An arginine projects from a helix of bacterial ribosomal protein uL22, and in the starting model a 72-residue helical minibinder surrounds it with aromatic and acidic side chains. Every structure and binding effect here is a computer prediction, and nothing is measured.

Target: MEAKAKFTYIRQSPRKLRLVVDLVRGKGVQEALDCLKFQRKVGAVDVSKLIRSAVANALQKGGARADRLFVKTIMVDQAAIMKRFMPRAKGSASSIQKKLSHMTVVLDERI

Starting binder: SSEEFKDYFKREDEFYDDAYKKAKEKYPEFFSKLKSLEEEYEAFIEIILEEENFNKTEDEFDEEFLELMRAN

Structure prediction before any mutation:
């Protein structure tokens, strides 16, 4: 069983977020959340929230056990191109929003 | 249930939004010098990571999530 969550327009650059997501890729959910809490890095808050959202999605479907969930995939994408098509990106806000990110996580069960 | 998780995330989002406002009110000159959303967000997170009261409330939200996980 797979469960997903996606956060868009995160106010952290993709490079900084990728450093954090690499720490949790492949880990069980509890281990990942513990790791992120201990790191106390700026991006760790956002990655922890993303994982918790995906866990909630998995548990709402029923039949899933939290102790079997693990981070199957987690991806960070640049969102700056999408902001350039908004009226605010046309000239007055371009520098403010160039460092935004999208994150997607997929959880699955093991054991 | 779905409603328990929705309520949890709503209250957590409200906590961070309130903490964000309070941080900007507490350090207005520092925040006024920042030039990007990334810098502003980084400054906000660094402040809450160092503030004992914010850390205690964040820990309570984390513990509540664990309880929701166990119950569901």
């Amino acid at each position: 069983m797979e469960a997903k969550a996606k956060f868009t327009y995160i106010r952290q650059s993709p490079r900084k977020l990728r450093l954090v997501v690499d720490l949790v890729r492949g880990k069980g959910v509890q281990e990942a959340l513990d790791c992120l809490k201990f790191q106390r890095k700026v991006g760790a808050v956002d990655v922890s929230k993303l994982i918790r959202s995906a866990v909630a999605n998995a548990l709402q479907k029923g039949g899933a056990r939290a102790d079997r969930l693990f981070v199957k995939t987690i991806m960070v994408d640049q969102a700056a191109i999408m902001k350039r098509f908004m009226p605010r990106a046309k000239g007055s806000a371009s520098s403010i929003q160039k460092k935004l990110s999208h994150m997607t996580v997929v959880l699955d069960e093991r054991i | 249930s779905s409603e328990e998780f929705k309520d949890y995330f709503k209250r957590e989002d409200e906590f961070y939004d309130d903490a964000y406002k309070k941080a900007k009110e507490k350090y207005p000159e520092f925040f006024s010098k920042l030039k990007s959303l990334e810098e502003e967000y980084e400054a906000f997170i660094e402040i809450i990571l160092e503030e004992e009261n914010f850390n205690k409330t964040e820990d309570e939200f984390d513990e509540e999530f664990l309880e929701l996980m166990r119950a569901n």

That arginine is the target's Arg52. Nearby lie its nonpolar Val45, Val55, Ala56 and Leu59, and farther out its basic Arg11, Lys16, Lys37 and Arg40. Each step makes substitutions in the reference, the best binder so far, and is compared with it. Residues belong to the binder unless identified as the target's.

## Step 1: positions 20, 36, 37

Tyr20→Leu/Ser36→Ala/Leu37→Glu is predicted to impair binding. Leu37 rests against target Arg11, Tyr20 grazes it, and Ser36 has no lasting contact. The variant has no reliable pose, and no single substitution can be blamed.

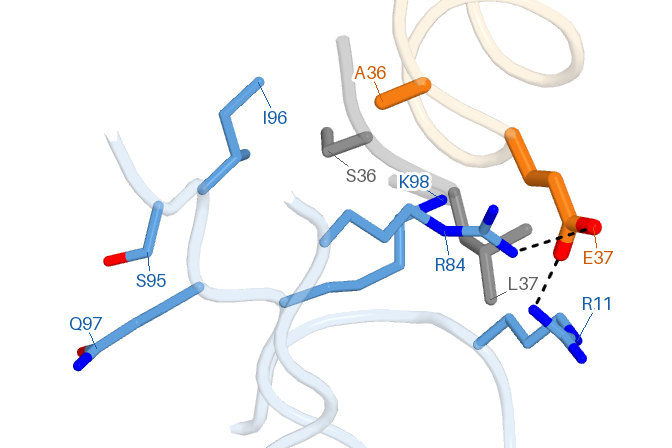
Leu37→Glu and Ser36→Ala near target Arg11, with old side chains gray, new ones orange and target residues blue. Throughout, dashed lines are the polar contacts of just the one model drawn; the text follows the consensus of the predictions, so the two can differ.

## Step 2: position 5

Phe5→Tyr is predicted to impair binding. Phe5, in helix 1, lies against target Ala56, Leu59 and Gln60. The added hydroxyl may be awkward on this largely nonpolar patch, though the model is too uncertain to show how.

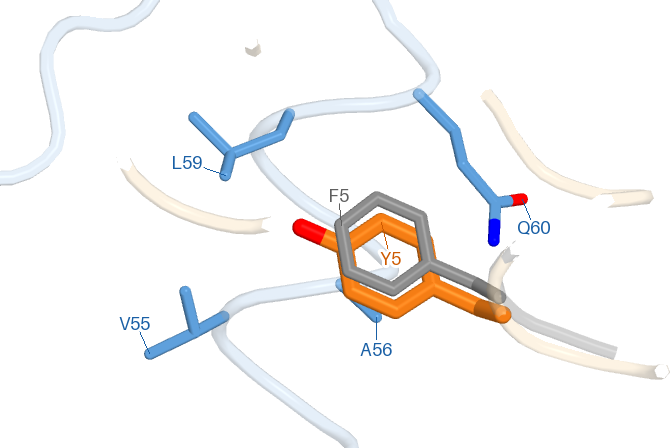
Phe5→Tyr, overlaid on the reference pose, near target Ala56, Leu59 and Gln60.

## Step 3: positions 9, 45, 72

For Phe9→Arg/Ile45→Thr/Asn72→Ala, the prediction is impaired binding, with no dependable placement. Phe9 covers target Arg52, Ser53 and Ala56, Ile45 meets target Val42 and Val45, and Asn72 touches target Leu59. Charge repulsion and lost hydrophobic packing could both contribute.

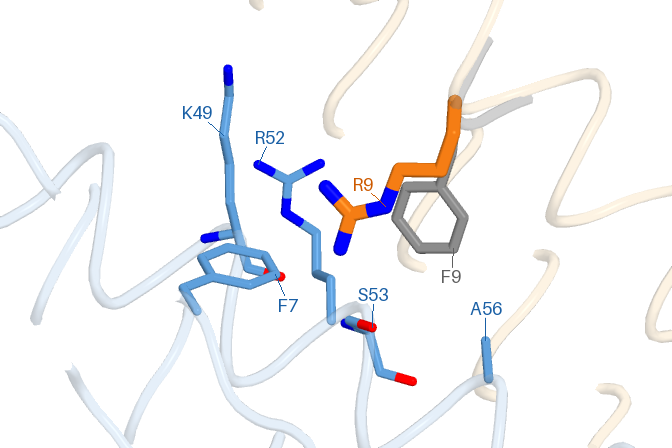
Phe9→Arg, overlaid on the reference pose, near target Arg52, Ser53 and Ala56.

## Step 4: positions 16, 58

Tyr16→Asn/Glu58→Asp is also expected to impair binding. Tyr16 leans on target Val45 and Lys49, while Glu58 forms a salt bridge with target Arg40. Both replacements are shorter and may fall out of reach, but the new contacts are uncertain.

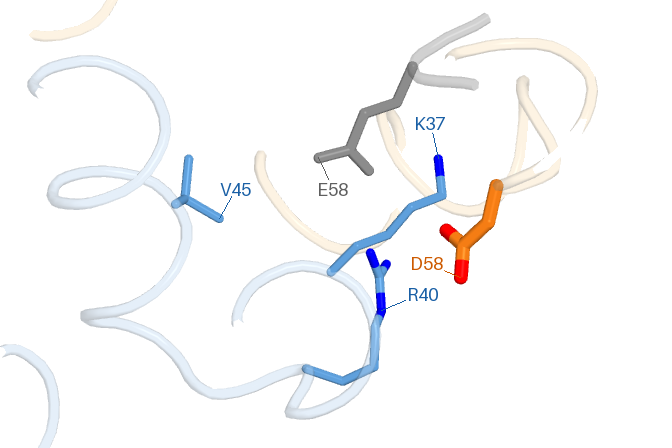
Glu58→Asp, overlaid on the reference pose, near target Lys37 and Arg40.

## Step 5: positions 5, 9, 35

Phe5→Val/Phe9→Gln/Lys35→Gln is predicted to impair binding and yields no trustworthy pose. Lys35 only brushes target Ile96, so losing both rings around target Ala56 seems the likelier cause.

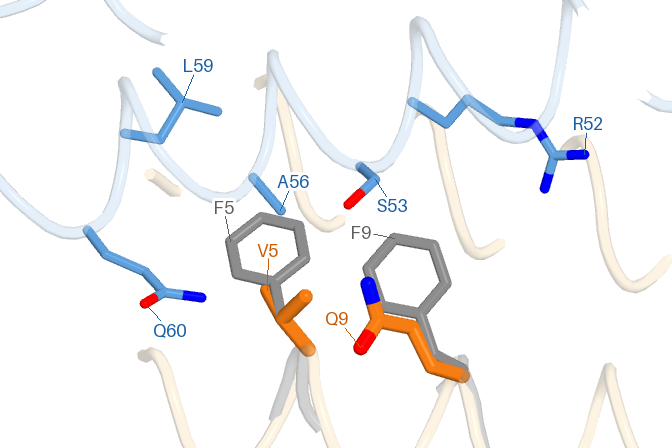
Phe9→Gln and Phe5→Val, overlaid on the reference pose, near target Arg52, Ala56 and Leu59.

## Step 6: positions 38, 59

Glu38→Asp/Asp59→Arg leaves predicted binding about unchanged, and the reference stays. Glu38 engages target Gln12, Ser13 and Lys16, whereas Asp38 merely skims target Arg11. Arg59 gives up the salt bridge to target Lys37. A new one, from Asp13 to target Lys49, may compensate.

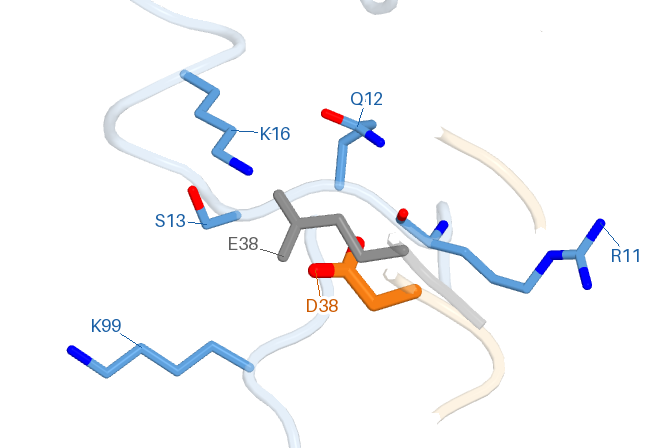
Glu38→Asp near target Arg11, Gln12, Ser13 and Lys16.

## Step 7: positions 5, 38, 72

With Phe5→Tyr/Glu38→Gln/Asn72→Gln, computed binding is impaired and the pose is unclear. Gln38 lacks the charge that pairs Glu38 with target Lys16, but Tyr5 alone was already unfavorable, so the other substitutions may matter little.

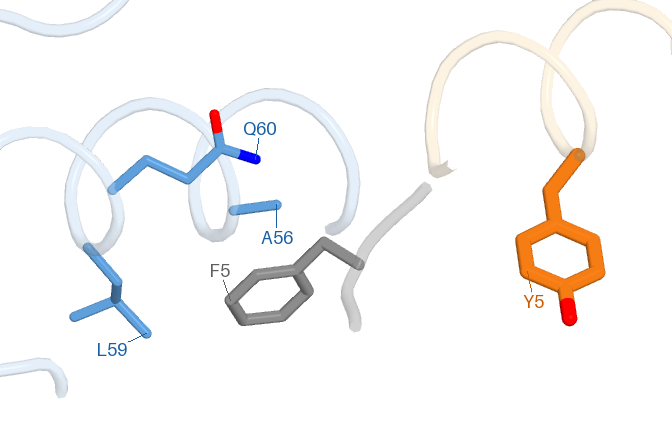
Phe5→Tyr, overlaid on the reference pose, near target Ala56, Leu59 and Gln60.

## Step 8: position 37

Leu37→Glu is predicted to improve binding and becomes the reference. Glu37, in helix 3, rests against target Arg11 as leucine did. Its negative charge plausibly suits that neighbor, although no salt bridge appears here. The loss in step 1 therefore probably involves the accompanying substitutions.

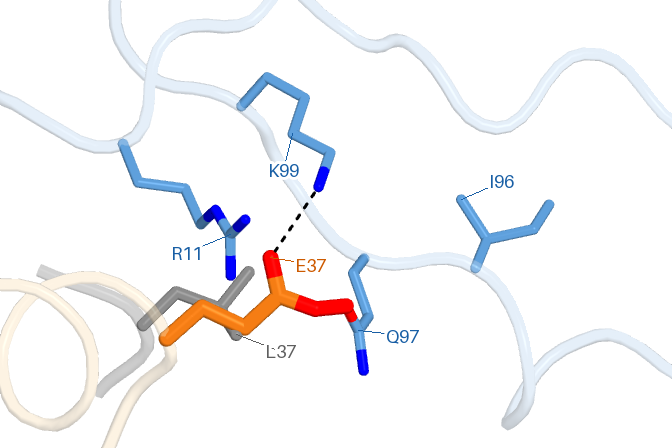
Leu37→Glu near target Arg11 and Lys99.

## Step 9: position 16

Tyr16→Ala is predicted to impair binding. Alanine loses the ring's hold on target Val45 and Lys49. Asn55 and Glu58 also release target Arg40, and Glu58 releases target Lys37, suggesting that Tyr16 helps seat the wider interface.

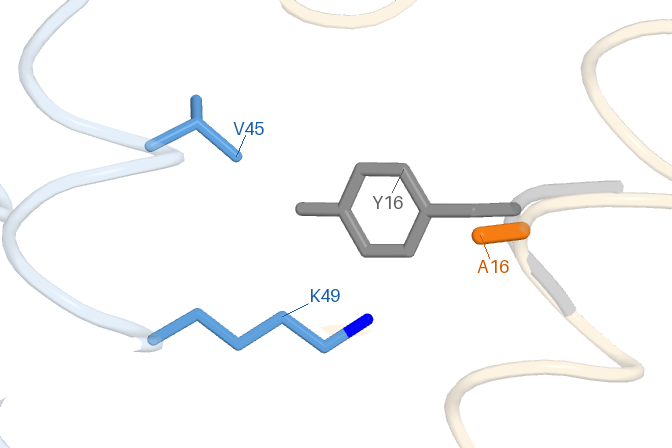
Tyr16→Ala near target Val45 and Lys49.

## Step 10: positions 49, 55

Leu49→Phe/Asn55→Val is predicted to improve binding, and both are kept. Leu49 touched target Arg40, whereas Phe49 reaches target Val45. Val55 drops the hydrogen bond to target Arg40. Tyr41 loses target Arg11 and Asp46, while Glu38 packs closer to target Lys16. Added hydrophobic contact may outweigh the losses, but neither substitution is tested alone.

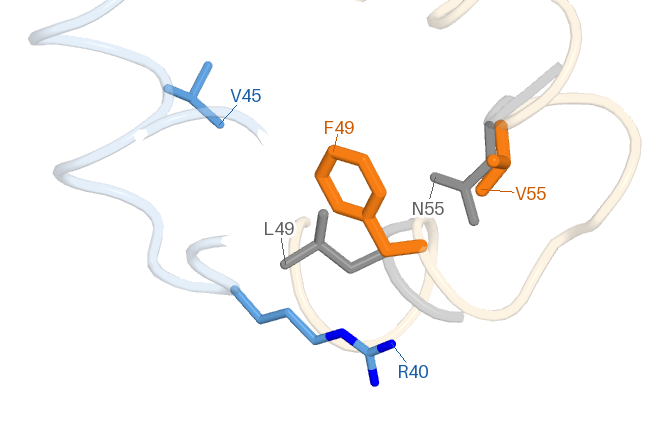
Leu49→Phe and Asn55→Val near target Arg40 and Val45.

## Step 11: position 5

Phe5→Gln is predicted to impair binding severely, leaving no credible pose. A flexible polar amide is presumably a poor replacement for the ring covering target Ala56 and Gln60.

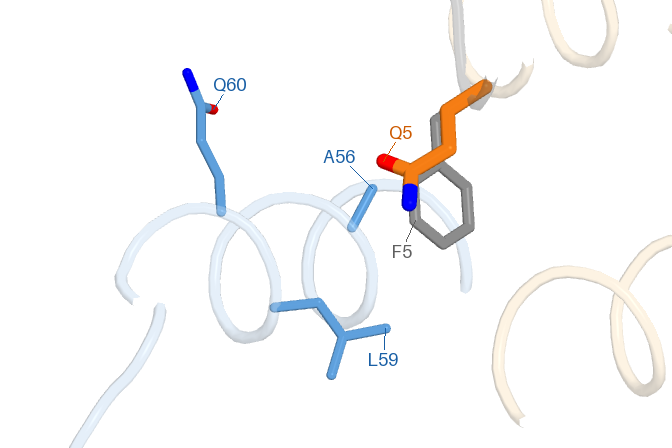
Phe5→Gln near target Ala56, Leu59 and Gln60.

## Step 12: position 65

Phe65→Glu also greatly impairs predicted binding. Phe65, in helix 4, sits against target Arg52 and Val55. Glutamate could in principle pair with the arginine, yet no reliable complex emerges, suggesting that nonpolar bulk matters more here.

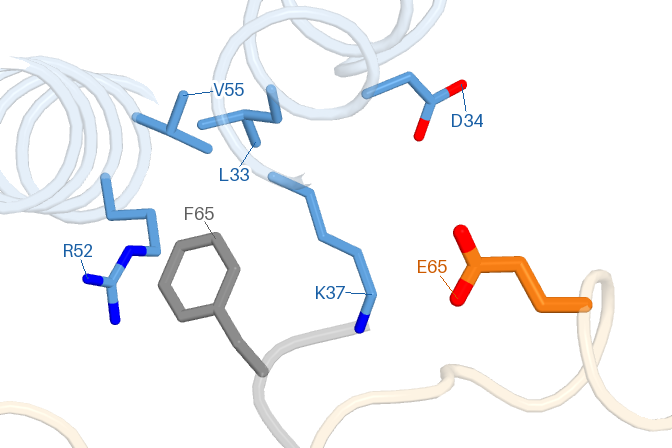
Phe65→Glu, overlaid on the reference pose, near target Arg52 and Val55.

## Step 13: positions 10, 21, 28

Lys10→Arg/Lys21→Glu/Pro28→Ser is predicted to improve binding, giving a new reference. None of these positions holds the target before or after. Tyr41 regains target Arg11, and Glu38 shifts its packing from target Lys16 to Ser13. These small shifts do not clearly explain the gain.

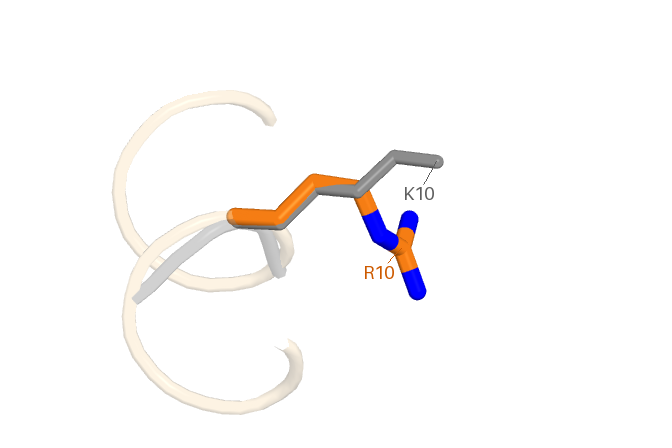
Lys10→Arg, with no target residue close enough to draw.

## Step 14: positions 2, 5, 16

Ser2→Tyr/Phe5→Val/Tyr16→Arg is expected to impair binding sharply, and its placement is unresolved. Ser2 touches target Gln60. The other substitutions remove rings already found to be sensitive, and Arg16 may also repel target Lys49.

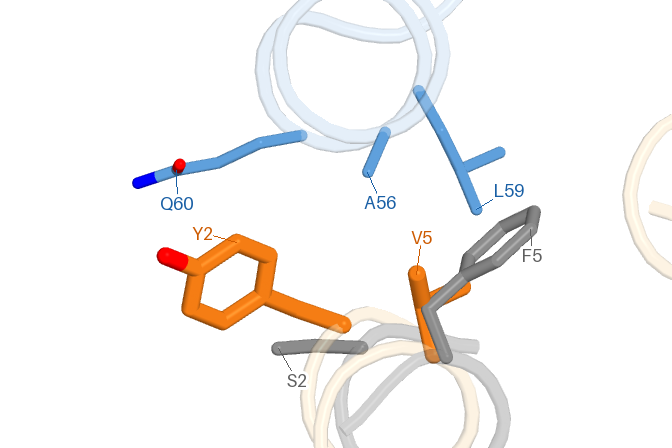
Phe5→Val and Ser2→Tyr near target Ala56, Leu59 and Gln60.

## Step 15: positions 2, 5, 12

Ser2→Asn/Phe5→Tyr/Glu12→Tyr makes little difference to predicted binding and is not kept. Asn2 still touches target Gln60, and Tyr5 retains target Ala56 and Gln60 but loses Leu59. Tyr12 trades a salt bridge with target Arg52 for a hydrogen bond and packing against it and target Lys49. Asp62 now pairs with that arginine. These gains may offset the cost of Tyr5.

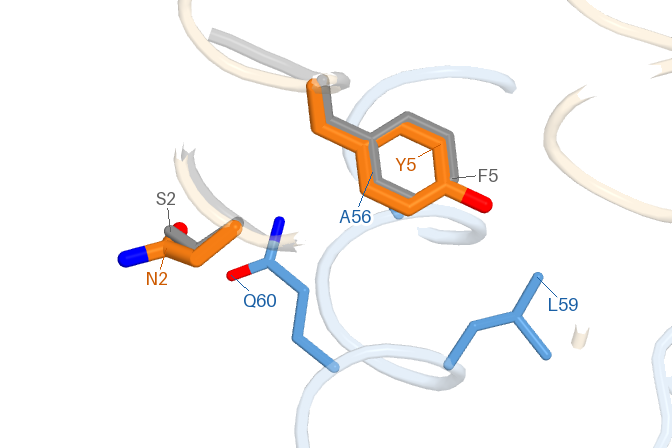
Phe5→Tyr and Ser2→Asn near target Ala56, Leu59 and Gln60.

## Step 16: positions 37, 65, 69

Glu37→Asp/Phe65→Asp/Met69→Trp is predicted to impair binding badly, with no dependable pose. Glu37 only grazes target Arg11 in this reference, while Met69 fits against target Val55, Leu59 and Ala66. Tryptophan may crowd that spot, but an acid at 65 could suffice, judging from step 12.

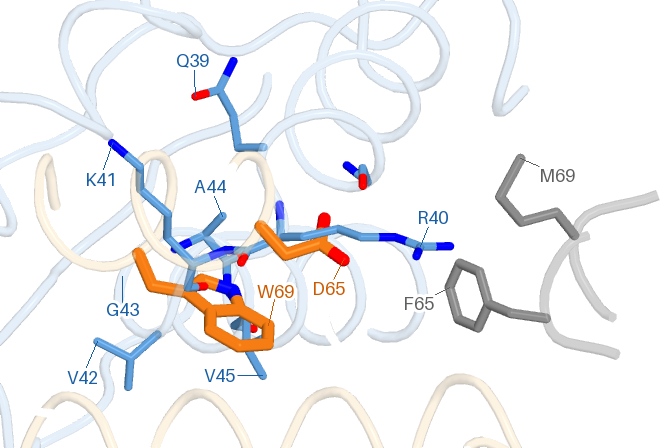
Met69→Trp and Phe65→Asp, overlaid on the reference pose, with target Lys37, Arg40 and Val45.

## Step 17: positions 14, 48, 67

Glu14→Lys/Ile48→Ala/Glu67→Arg is predicted to improve binding, and all three are carried forward. None makes lasting target contact, old or new. Glu37 gains a salt bridge with target Arg11, while Glu38 loses packing and a hydrogen bond at target Ser13. Any benefit appears indirect.

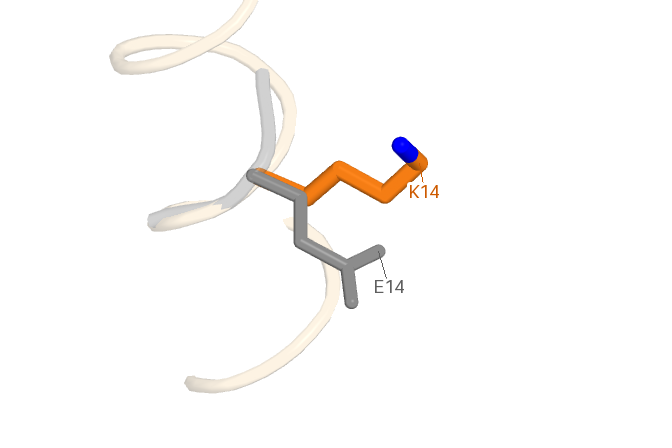
Glu14→Lys, with no target residue close enough to draw.

## Step 18: positions 2, 20, 26

Ser2→Gly/Tyr20→Phe/Lys26→Glu is predicted to impair binding. Gly2 keeps only a trace of serine's contact with target Gln60, Phe20 comes to brush target Arg11, and position 26 stays clear. Glycine may loosen the helix end, but its effect is not isolated.

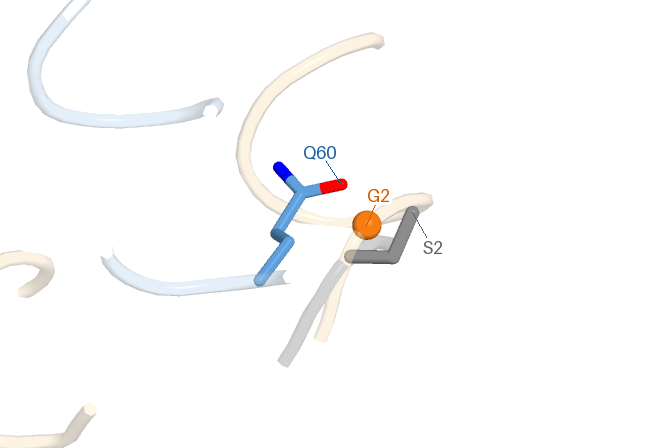
Ser2→Gly near target Gln60.

## What the predictions favor

The best design comes from step 17 and combines the substitutions of steps 8, 10, 13 and 17. Its interface is modelled with confidence, and its predicted binding is far better than the starting binder's.

Final binder: SSEEFKDYFRREDKFYDDAYEKAKEKYSEFFSKLKSEEEEYEAFIEIAFEEENFVKTEDEFDEEFLRLMRAN

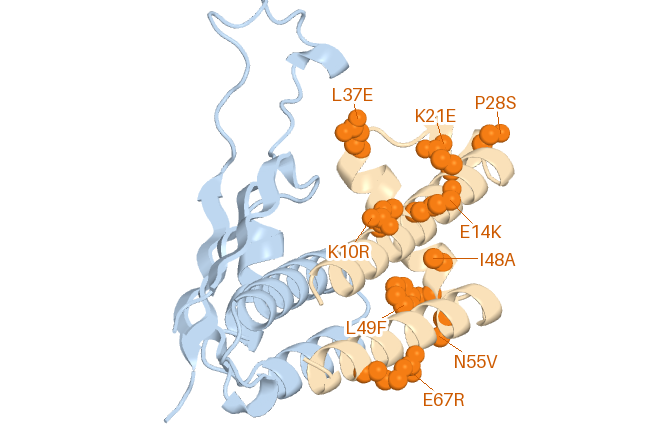
The final complex, with the target pale blue, the binder pale orange and side chains that differ from the start as orange spheres.

The predictions favor aromatic cover along the target's helical surface. Single substitutions support Phe5 over target Ala56 and Leu59, Phe65 against target Arg52 and Val55, and Tyr16 on target Val45. Phe9, Ile45, Phe49 and Met69 extend this hydrophobic layer, though they were changed only in combinations.

Acids suit the surrounding positive charges. Glu37 beside target Arg11 has the most direct support. In the final model, Glu12 pairs with target Arg52, Asp13 with target Lys49, Glu38 and Glu42 with target Lys16, and Glu58, Asp59 and Asp62 with target Lys37. Some of these pairings appear exchangeable.

The predictions argue against small or polar residues at 5 and 16, where even tyrosine at 5 is at best tolerated, and against an acid at 65, despite the arginine next to it.